# Nanobody edits at the surface of a Uma2 family endonuclease

The target is a Uma2 family endonuclease from Nostocales, or possibly one domain of it.

Target sequence: MEYSHSSFNKDLEVKHQVYAAAIIPEYWLINLRTLELMVFRFPTGVGFQSREVFKDGEIRSLAFPDVDISVERLLGI

Starting nanobody (VHH): QVQLVESGGGVVQAGGSLRLSCAASGSISSNSIWAWYRQAPGNVRRLVAAIQSSGSYPNYEDSVRGRFTISRDNAENTVSLQMNSLKPEDTAIYYCNVLQSRSYYRGGGRSWGQGTQVTVSS

Co-folded model of the target and the binder:
Amino acid sequence: MEYSHSSFNKDLEVKHQVYAAAIIPEYWLINLRTLELMVFRFPTGVGFQSREVFKDGEIRSLAFPDVDISVERLLGI
Amino acid sequence: QVQLVESGGGVVQAGGSLRLSCAASGSISSNSIWAWYRQAPGNVRRLVAAIQSSGSYPNYEDSVRGRFTISRDNAENTVSLQMNSLKPEDTAIYYCNVLQSRSYYRGGGRSWGQGTQVTVSS
Repeated sequence: MEYSHSSFNKDLEVKHQVYAAAIIPEYWLINLRTLELMVFRFPTGVGFQSREVFKDGEIRSLAFPDVDISVERLLGI
Repeated sequence: QVQLVESGGGVVQAGGSLRLSCAASGSISSNSIWAWYRQAPGNVRRLVAAIQSSGSYPNYEDSVRGRFTISRDNAENTVSLQMNSLKPEDTAIYYCNVLQSRSYYRGGGRSWGQGTQVTVSS
């Protein structure tokens, strides 16, 4: 899980490419400007096939499917 | 609703091999991720391996990389896990699952099979 704000789009592009090349199955990014959780899944070597954005509710990670995580708590709201 | 049936578990000596299979029935999207999970005694269920429904982009937890191979058979609506060089720490109930939509991210009901027991003796 990573936090980003003033350089968000550039940082996202670089980290997205690195994590996709490493075949990491799921990657979480918190956008501090918009207070959103971004979840990337299904790496392709150059990117991810799935990108979902969450502002609230509960979410489950790919790795621990039985654990509910509050998006609001992750965002500090 | 998707129904999942795991099979192929058993008791094996350390260093041995097993092949697990998971058959799915019901409506399954072509844009899905098929995954194997395991739950050791006293622990939560955790990801072991995942593969896209196309059979592409397999991914593995570090502890099984190089020993386990996940594969998909689209015609049979199945996913398999070839487990080689088994160790006692691989002892667990193994489950498969299919990730198909944004609503899985949100939590809610889960559809799990009974799992298949793998026991590795030293």

Numbering is sequential along each chain, not by an antibody scheme. The site spans target strand residues such as V39, R41, E52 and F54, and loops around I23–P25, F42–G45 and D56–V67. The binder meets it with its three complementarity-determining regions (CDRs) and part of its framework.

All structures are predicted, and each reported effect comes from a computed assessment of the interface, not a measurement. Edits refer to binder residues. Each mutant is built on and compared with the baseline, the best design so far.

## 1. N59D+Y105R

In CDR2, N59 packs against target I23 and P25 and hydrogen-bonds to the I23 backbone. In CDR3, Y105 contacts target V39, R41, S50, E52, F54, I59 and R60. Following N59D+Y105R, the target is predicted to be bound less well, and the starting design remains the baseline. No reliable pose emerges. Placing charges at two packed positions may be the cause, but their effects cannot be separated.

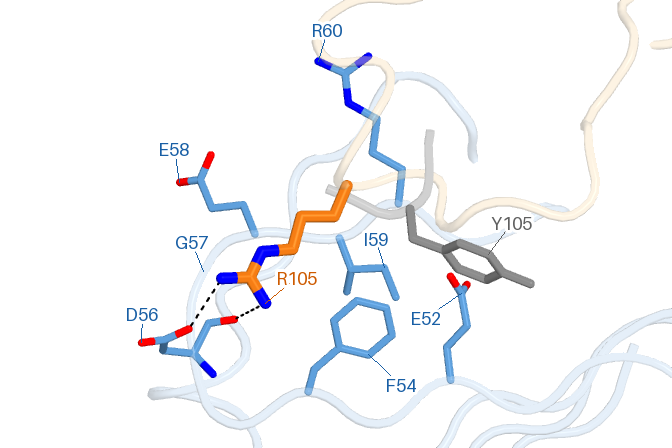
Y105R with target E52, F54, I59 and R60, showing the old side chain in gray, the new in orange and target residues in blue. These views use one predicted model apiece and draw its polar contacts as dashes; only those that persist from model to model count as bonds in the text.

## 2. R110H

R110 in CDR3 lies against the like-charged target R60 and hydrogen-bonds to the target P65 backbone. The R110H change is predicted to be neutral for binding and is not kept. H110 only grazes target L62 and P65, and binder R106 loses its salt bridge to target D56. Relief of charge repulsion may offset the lost contacts.

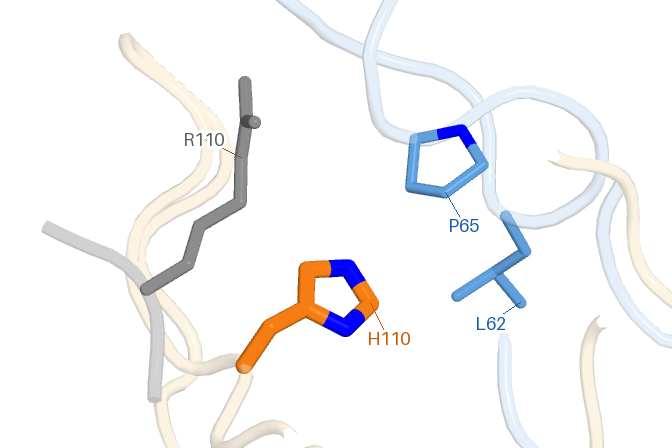
R110H with target L62 and P65, the old binder overlaid on the new pose.

## 3. R102L

R102 in CDR3 forms a salt bridge with target E52. Relative to the baseline, R102L makes an equivalent binder in the prediction, so the baseline stands. L102 packs against target E52 and F54, suggesting that nonpolar contact can replace this ion pair.

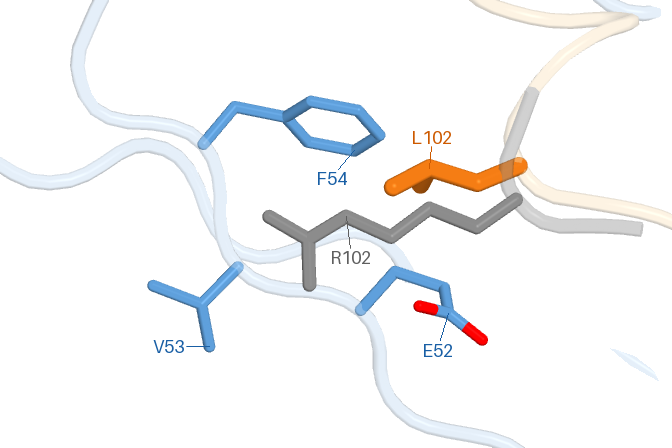
R102L with target E52, V53 and F54.

## 4. N31P+Y104G

N31 in CDR1 has no persistent target contact, and Y104 in CDR3 only brushes target R41, R60 and P65. The computed verdict on this mutant is beneficial, and it becomes the baseline. P31 and binder Q52 now pack against target F42, while binder L99 and the S103 backbone engage target R41. Proline may steady CDR1 and glycine may let CDR3 settle closer, but neither edit is isolated.

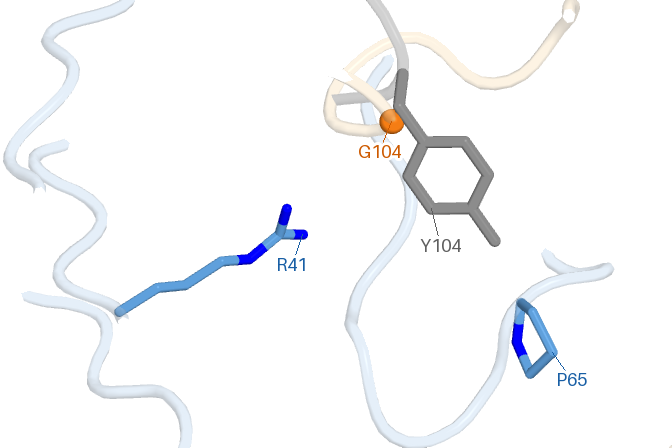
Y104G with target R41 and P65.

## 5. Q52I+Y105V

Q52 in CDR2 touches target F42 and hydrogen-bonds to the target P43 backbone, while Y105 covers the patch around target V39 and F54. Q52I+Y105V is expected to leave the binder equally potent and is not adopted. I52 packs against target I23 and P43. V105 loses the hydrogen bond to target S50 but keeps the packing and the backbone bond to target R60, so an aromatic ring appears unnecessary here.

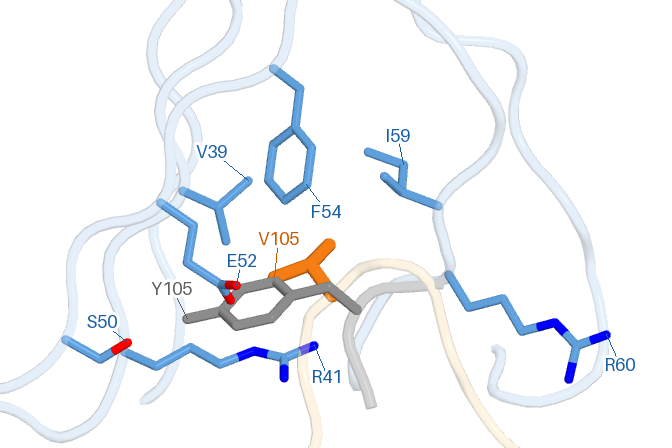
Y105V with target V39, R41, S50, E52, F54, I59 and R60.

## 6. S32N+L99I

S32 in CDR1 grazes target F42, and L99 in CDR3 rests on target R41. Following these edits, the target is predicted to be bound equally well, and the baseline stays. N32 remains peripheral. I99 shifts to target L62 as binder L47 loses contact with it, which looks like an even exchange.

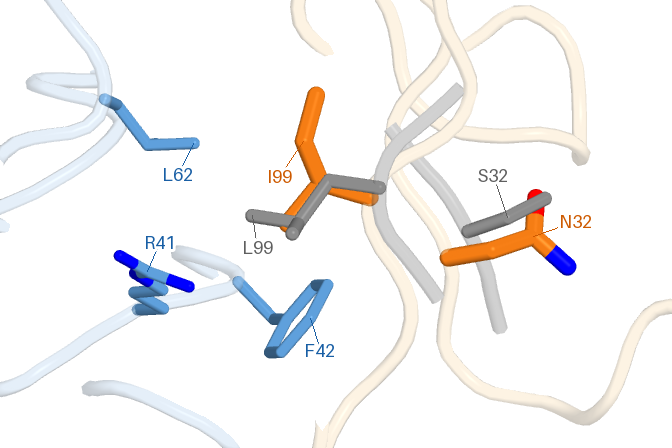
S32N+L99I with target R41, F42 and L62.

## 7. P31S+G104F

P31 packs against target F42, and G104 lightly touches target R41 and R60. The P31S+G104F change hurts predicted binding and is dropped. S31 makes no lasting contact. F104 packs against target R41, S61 and L62, but binder L99 and S103 lose their hold on R41. As in mutant 4, the proline and glycine pair is favored, perhaps because a ring at 104 displaces its neighbors.

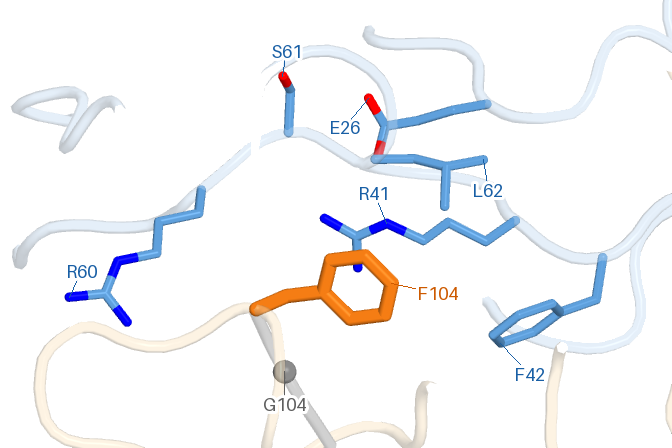
G104F with target R41, R60, S61 and L62.

## 8. I33M+Y57F+S103T

I33 in CDR1 touches target F42. Y57 in CDR2 packs against target I23 and T44 and hydrogen-bonds to the T44 backbone, while the S103 backbone bonds to target R41. Relative to the baseline, these edits make a better predicted binder, and all three are carried forward. M33 reaches target P25, F42 and L62, F57 keeps its packing without the hydrogen bond, and T103 only skims R41. Methionine's wider nonpolar contact is a plausible cause, though it is not tested alone.

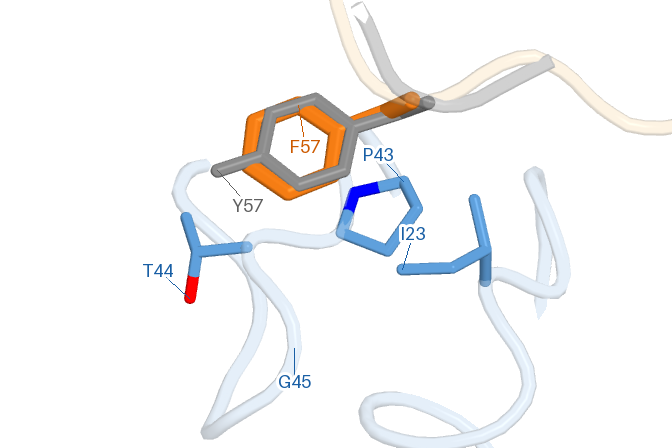
Y57F with target I23, P43, T44 and G45.

## 9. N59F+L99F+R106Y

N59 bonds to the target I23 backbone, and L99 packs against target R41 and L62. R106 in CDR3 lies on target F54 and bonds to the backbone of target D56 and E58. The computed verdict is detrimental, and the baseline is retained. F59 touches only target P25, F99 only L62, and Y106 moves to R41 and L62. Binder Y105 loses its hydrogen bonds to target S50 and R60, suggesting that the added rings push CDR3 out of register.

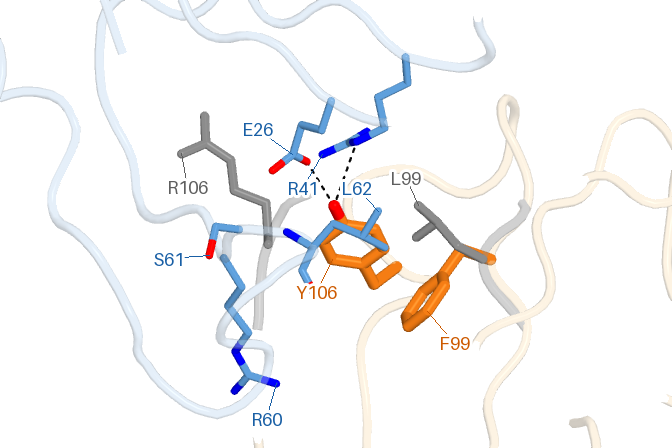
L99F+R106Y with target R41, R60, S61 and L62, the old binder overlaid on the new pose.

## 10. S101R+Y105L

S101 in CDR3 touches target F42, and Y105 occupies its usual patch. S101R+Y105L is expected to leave binding potency unchanged and is not kept. R101 hydrogen-bonds to the target Q49 backbone. L105 retains packing on target V39, R41, E52 and F54 and the backbone bond to R60, again suggesting that an aliphatic side chain can serve.

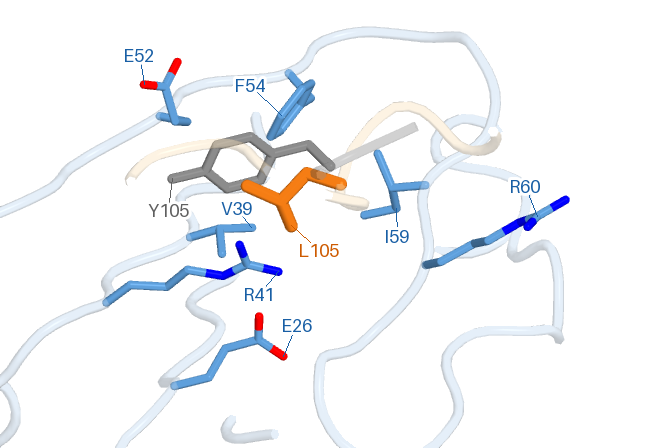
Y105L with target V39, R41, E52, F54, I59 and R60.

## 11. S101M

S101, which contacts only target F42, is now edited alone. Following S101M, the target is predicted to be bound as well as before, so serine stays. M101 extends to target Q49 and S50, but the added contact brings no evident gain in this background.

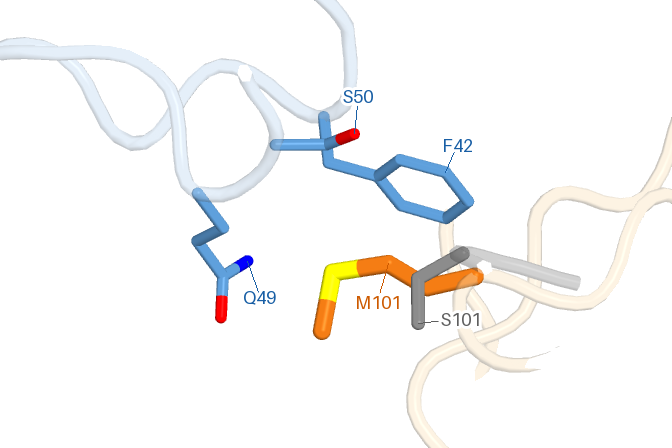
S101M with target F42, Q49 and S50.

## 12. R102G

In the current baseline, R102 no longer holds a stable target contact. The R102G change helps predicted binding and enters the baseline. G102 barely reaches target E52, so contacts do not explain the gain. Glycine may allow a more favorable CDR3 backbone shape, which the leucine of mutant 3 would not offer.

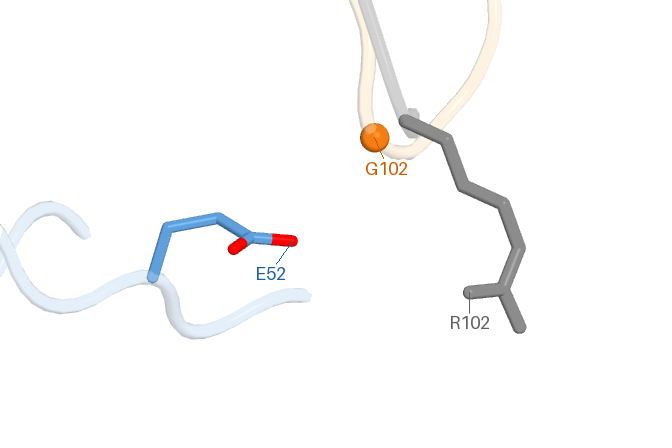
R102G with target E52.

## 13. S101M+G108D

S101 touches target F42, and G108 in CDR3 grazes target R60. Relative to the baseline, S101M+G108D makes a better predicted binder, and both edits are kept. M101 again packs against target F42, Q49 and S50, binder N59 gains packing on target I23, and D108 has no steady contact. Since S101M alone is neutral in mutant 11, the gain may reflect D108, perhaps through long-range attraction to R60, or methionine's new neighbor G102.

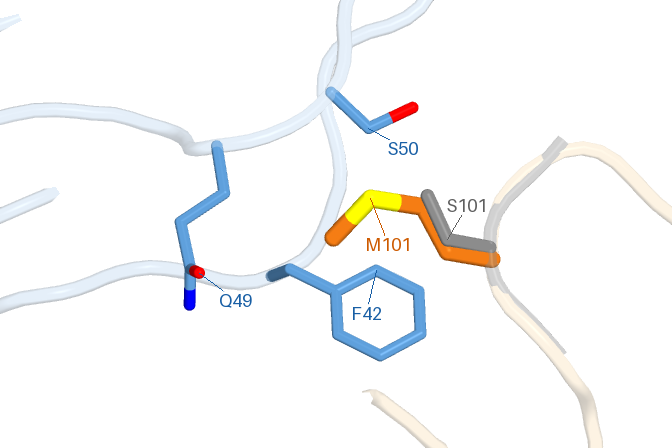
S101M with target F42, Q49 and S50.

## 14. R110H

R110 now makes only marginal contact with target P65. The computed verdict on R110H is inconsequential, and arginine stays. H110 packs against P65, while binder M33 loses contact with target P25. Together with mutant 2, this suggests that either residue is tolerated.

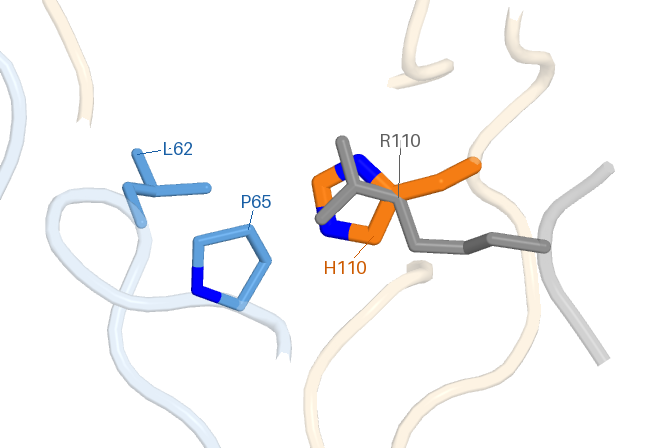
R110H with target L62 and P65.

## 15. F57Y+R106N

F57 packs against target I23 and T44, and R106 contacts target F54, D56 and E58. F57Y+R106N is expected to leave the binder equally potent, and the baseline is unchanged. Y57 restores the hydrogen bond to the T44 backbone, while N106 only brushes target E58 and R60. Either both effects are small or they cancel.

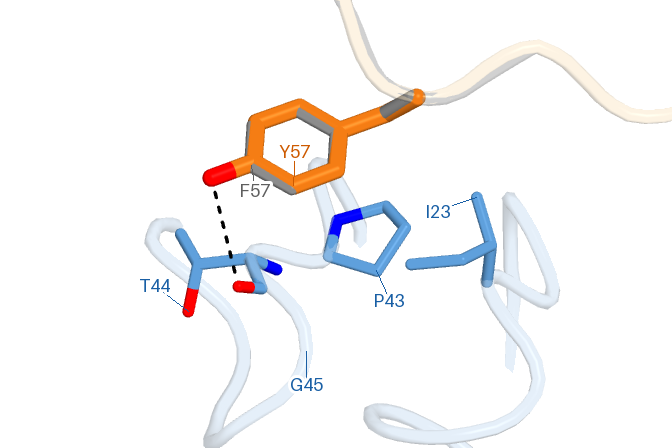
F57Y with target I23, P43, T44 and G45.

## 16. P31Y+Y105Q

P31 rests on target F42, and Y105 packs against target V39, R41, E52, F54 and I59. Following P31Y+Y105Q, the target is predicted to be bound far less well, and the mutant is discarded. Y31 barely meets target F42 and Q49. Q105 hydrogen-bonds to R41 and E52 but loses V39. A polar amide probably suits this partly hydrophobic patch poorly, though removing the proline may also contribute.

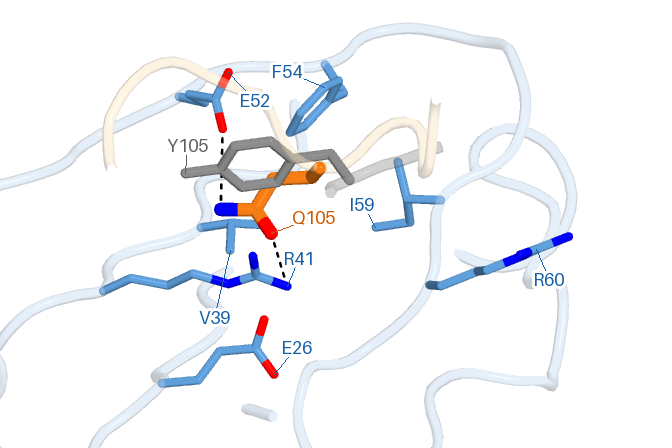
Y105Q with target V39, R41, E52, F54, I59 and R60.

## 17. F57H+Y105Q

F57 lies against target I23 and T44, and Y105 has the same contacts as before. The F57H+Y105Q change greatly hurts predicted binding and is not kept. H57 retains only I23, and Q105 loses packing on target V39 and I59. Glutamine at 105 is common to both large losses, making it the likeliest cause, although it is never tested alone.

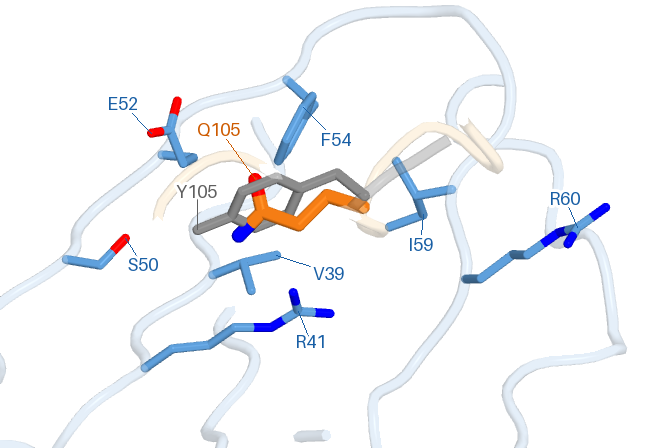
Y105Q with target V39, R41, S50, E52, F54, I59 and R60.

## What the predictions favor

The best design is mutant 13, which carries N31P+I33M+Y57F+S101M+R102G+S103T+Y104G+G108D. It is predicted to bind far better than the starting design, with a confidently modelled interface.

Final sequence: QVQLVESGGGVVQAGGSLRLSCAASGSISSPSMWAWYRQAPGNVRRLVAAIQSSGSFPNYEDSVRGRFTISRDNAENTVSLQMNSLKPEDTAIYYCNVLQMGTGYRGDGRSWGQGTQVTVSS

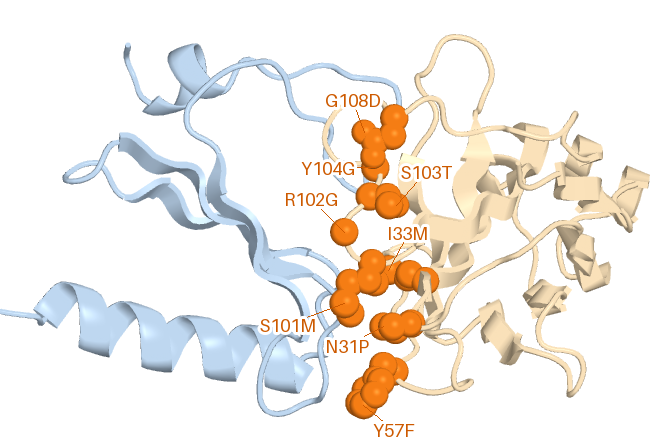
The final complex, with the target in pale blue, the binder in pale orange and side chains that differ from the start as orange spheres.

The predictions favor a hydrophobic side chain at binder position 105, covering target V39, F54 and the nonpolar parts of R41 and E52 while its backbone pairs with target R60. Tyrosine fits, and valine and leucine appear tolerated. Around target F42, the favored design places binder P31, M33 and M101, and glycines at 102 and 104 appear to suit CDR3. In CDR2, phenylalanine or tyrosine at 57 covers target I23 and T44, and N59 supplies a hydrogen bond to the I23 backbone.

The binder's framework, never edited, completes the interface. Y37 and L47 bond to the backbone of target L62 and A63, V44, R46 and W112 pack against target F64 or P65, and R45 forms a salt bridge with target D66.

The features to avoid, all inferred from combined edits, are glutamine or arginine at binder 105, aspartate or phenylalanine at 59, replacement of P31, and added aromatic bulk at 99, 104 or 106.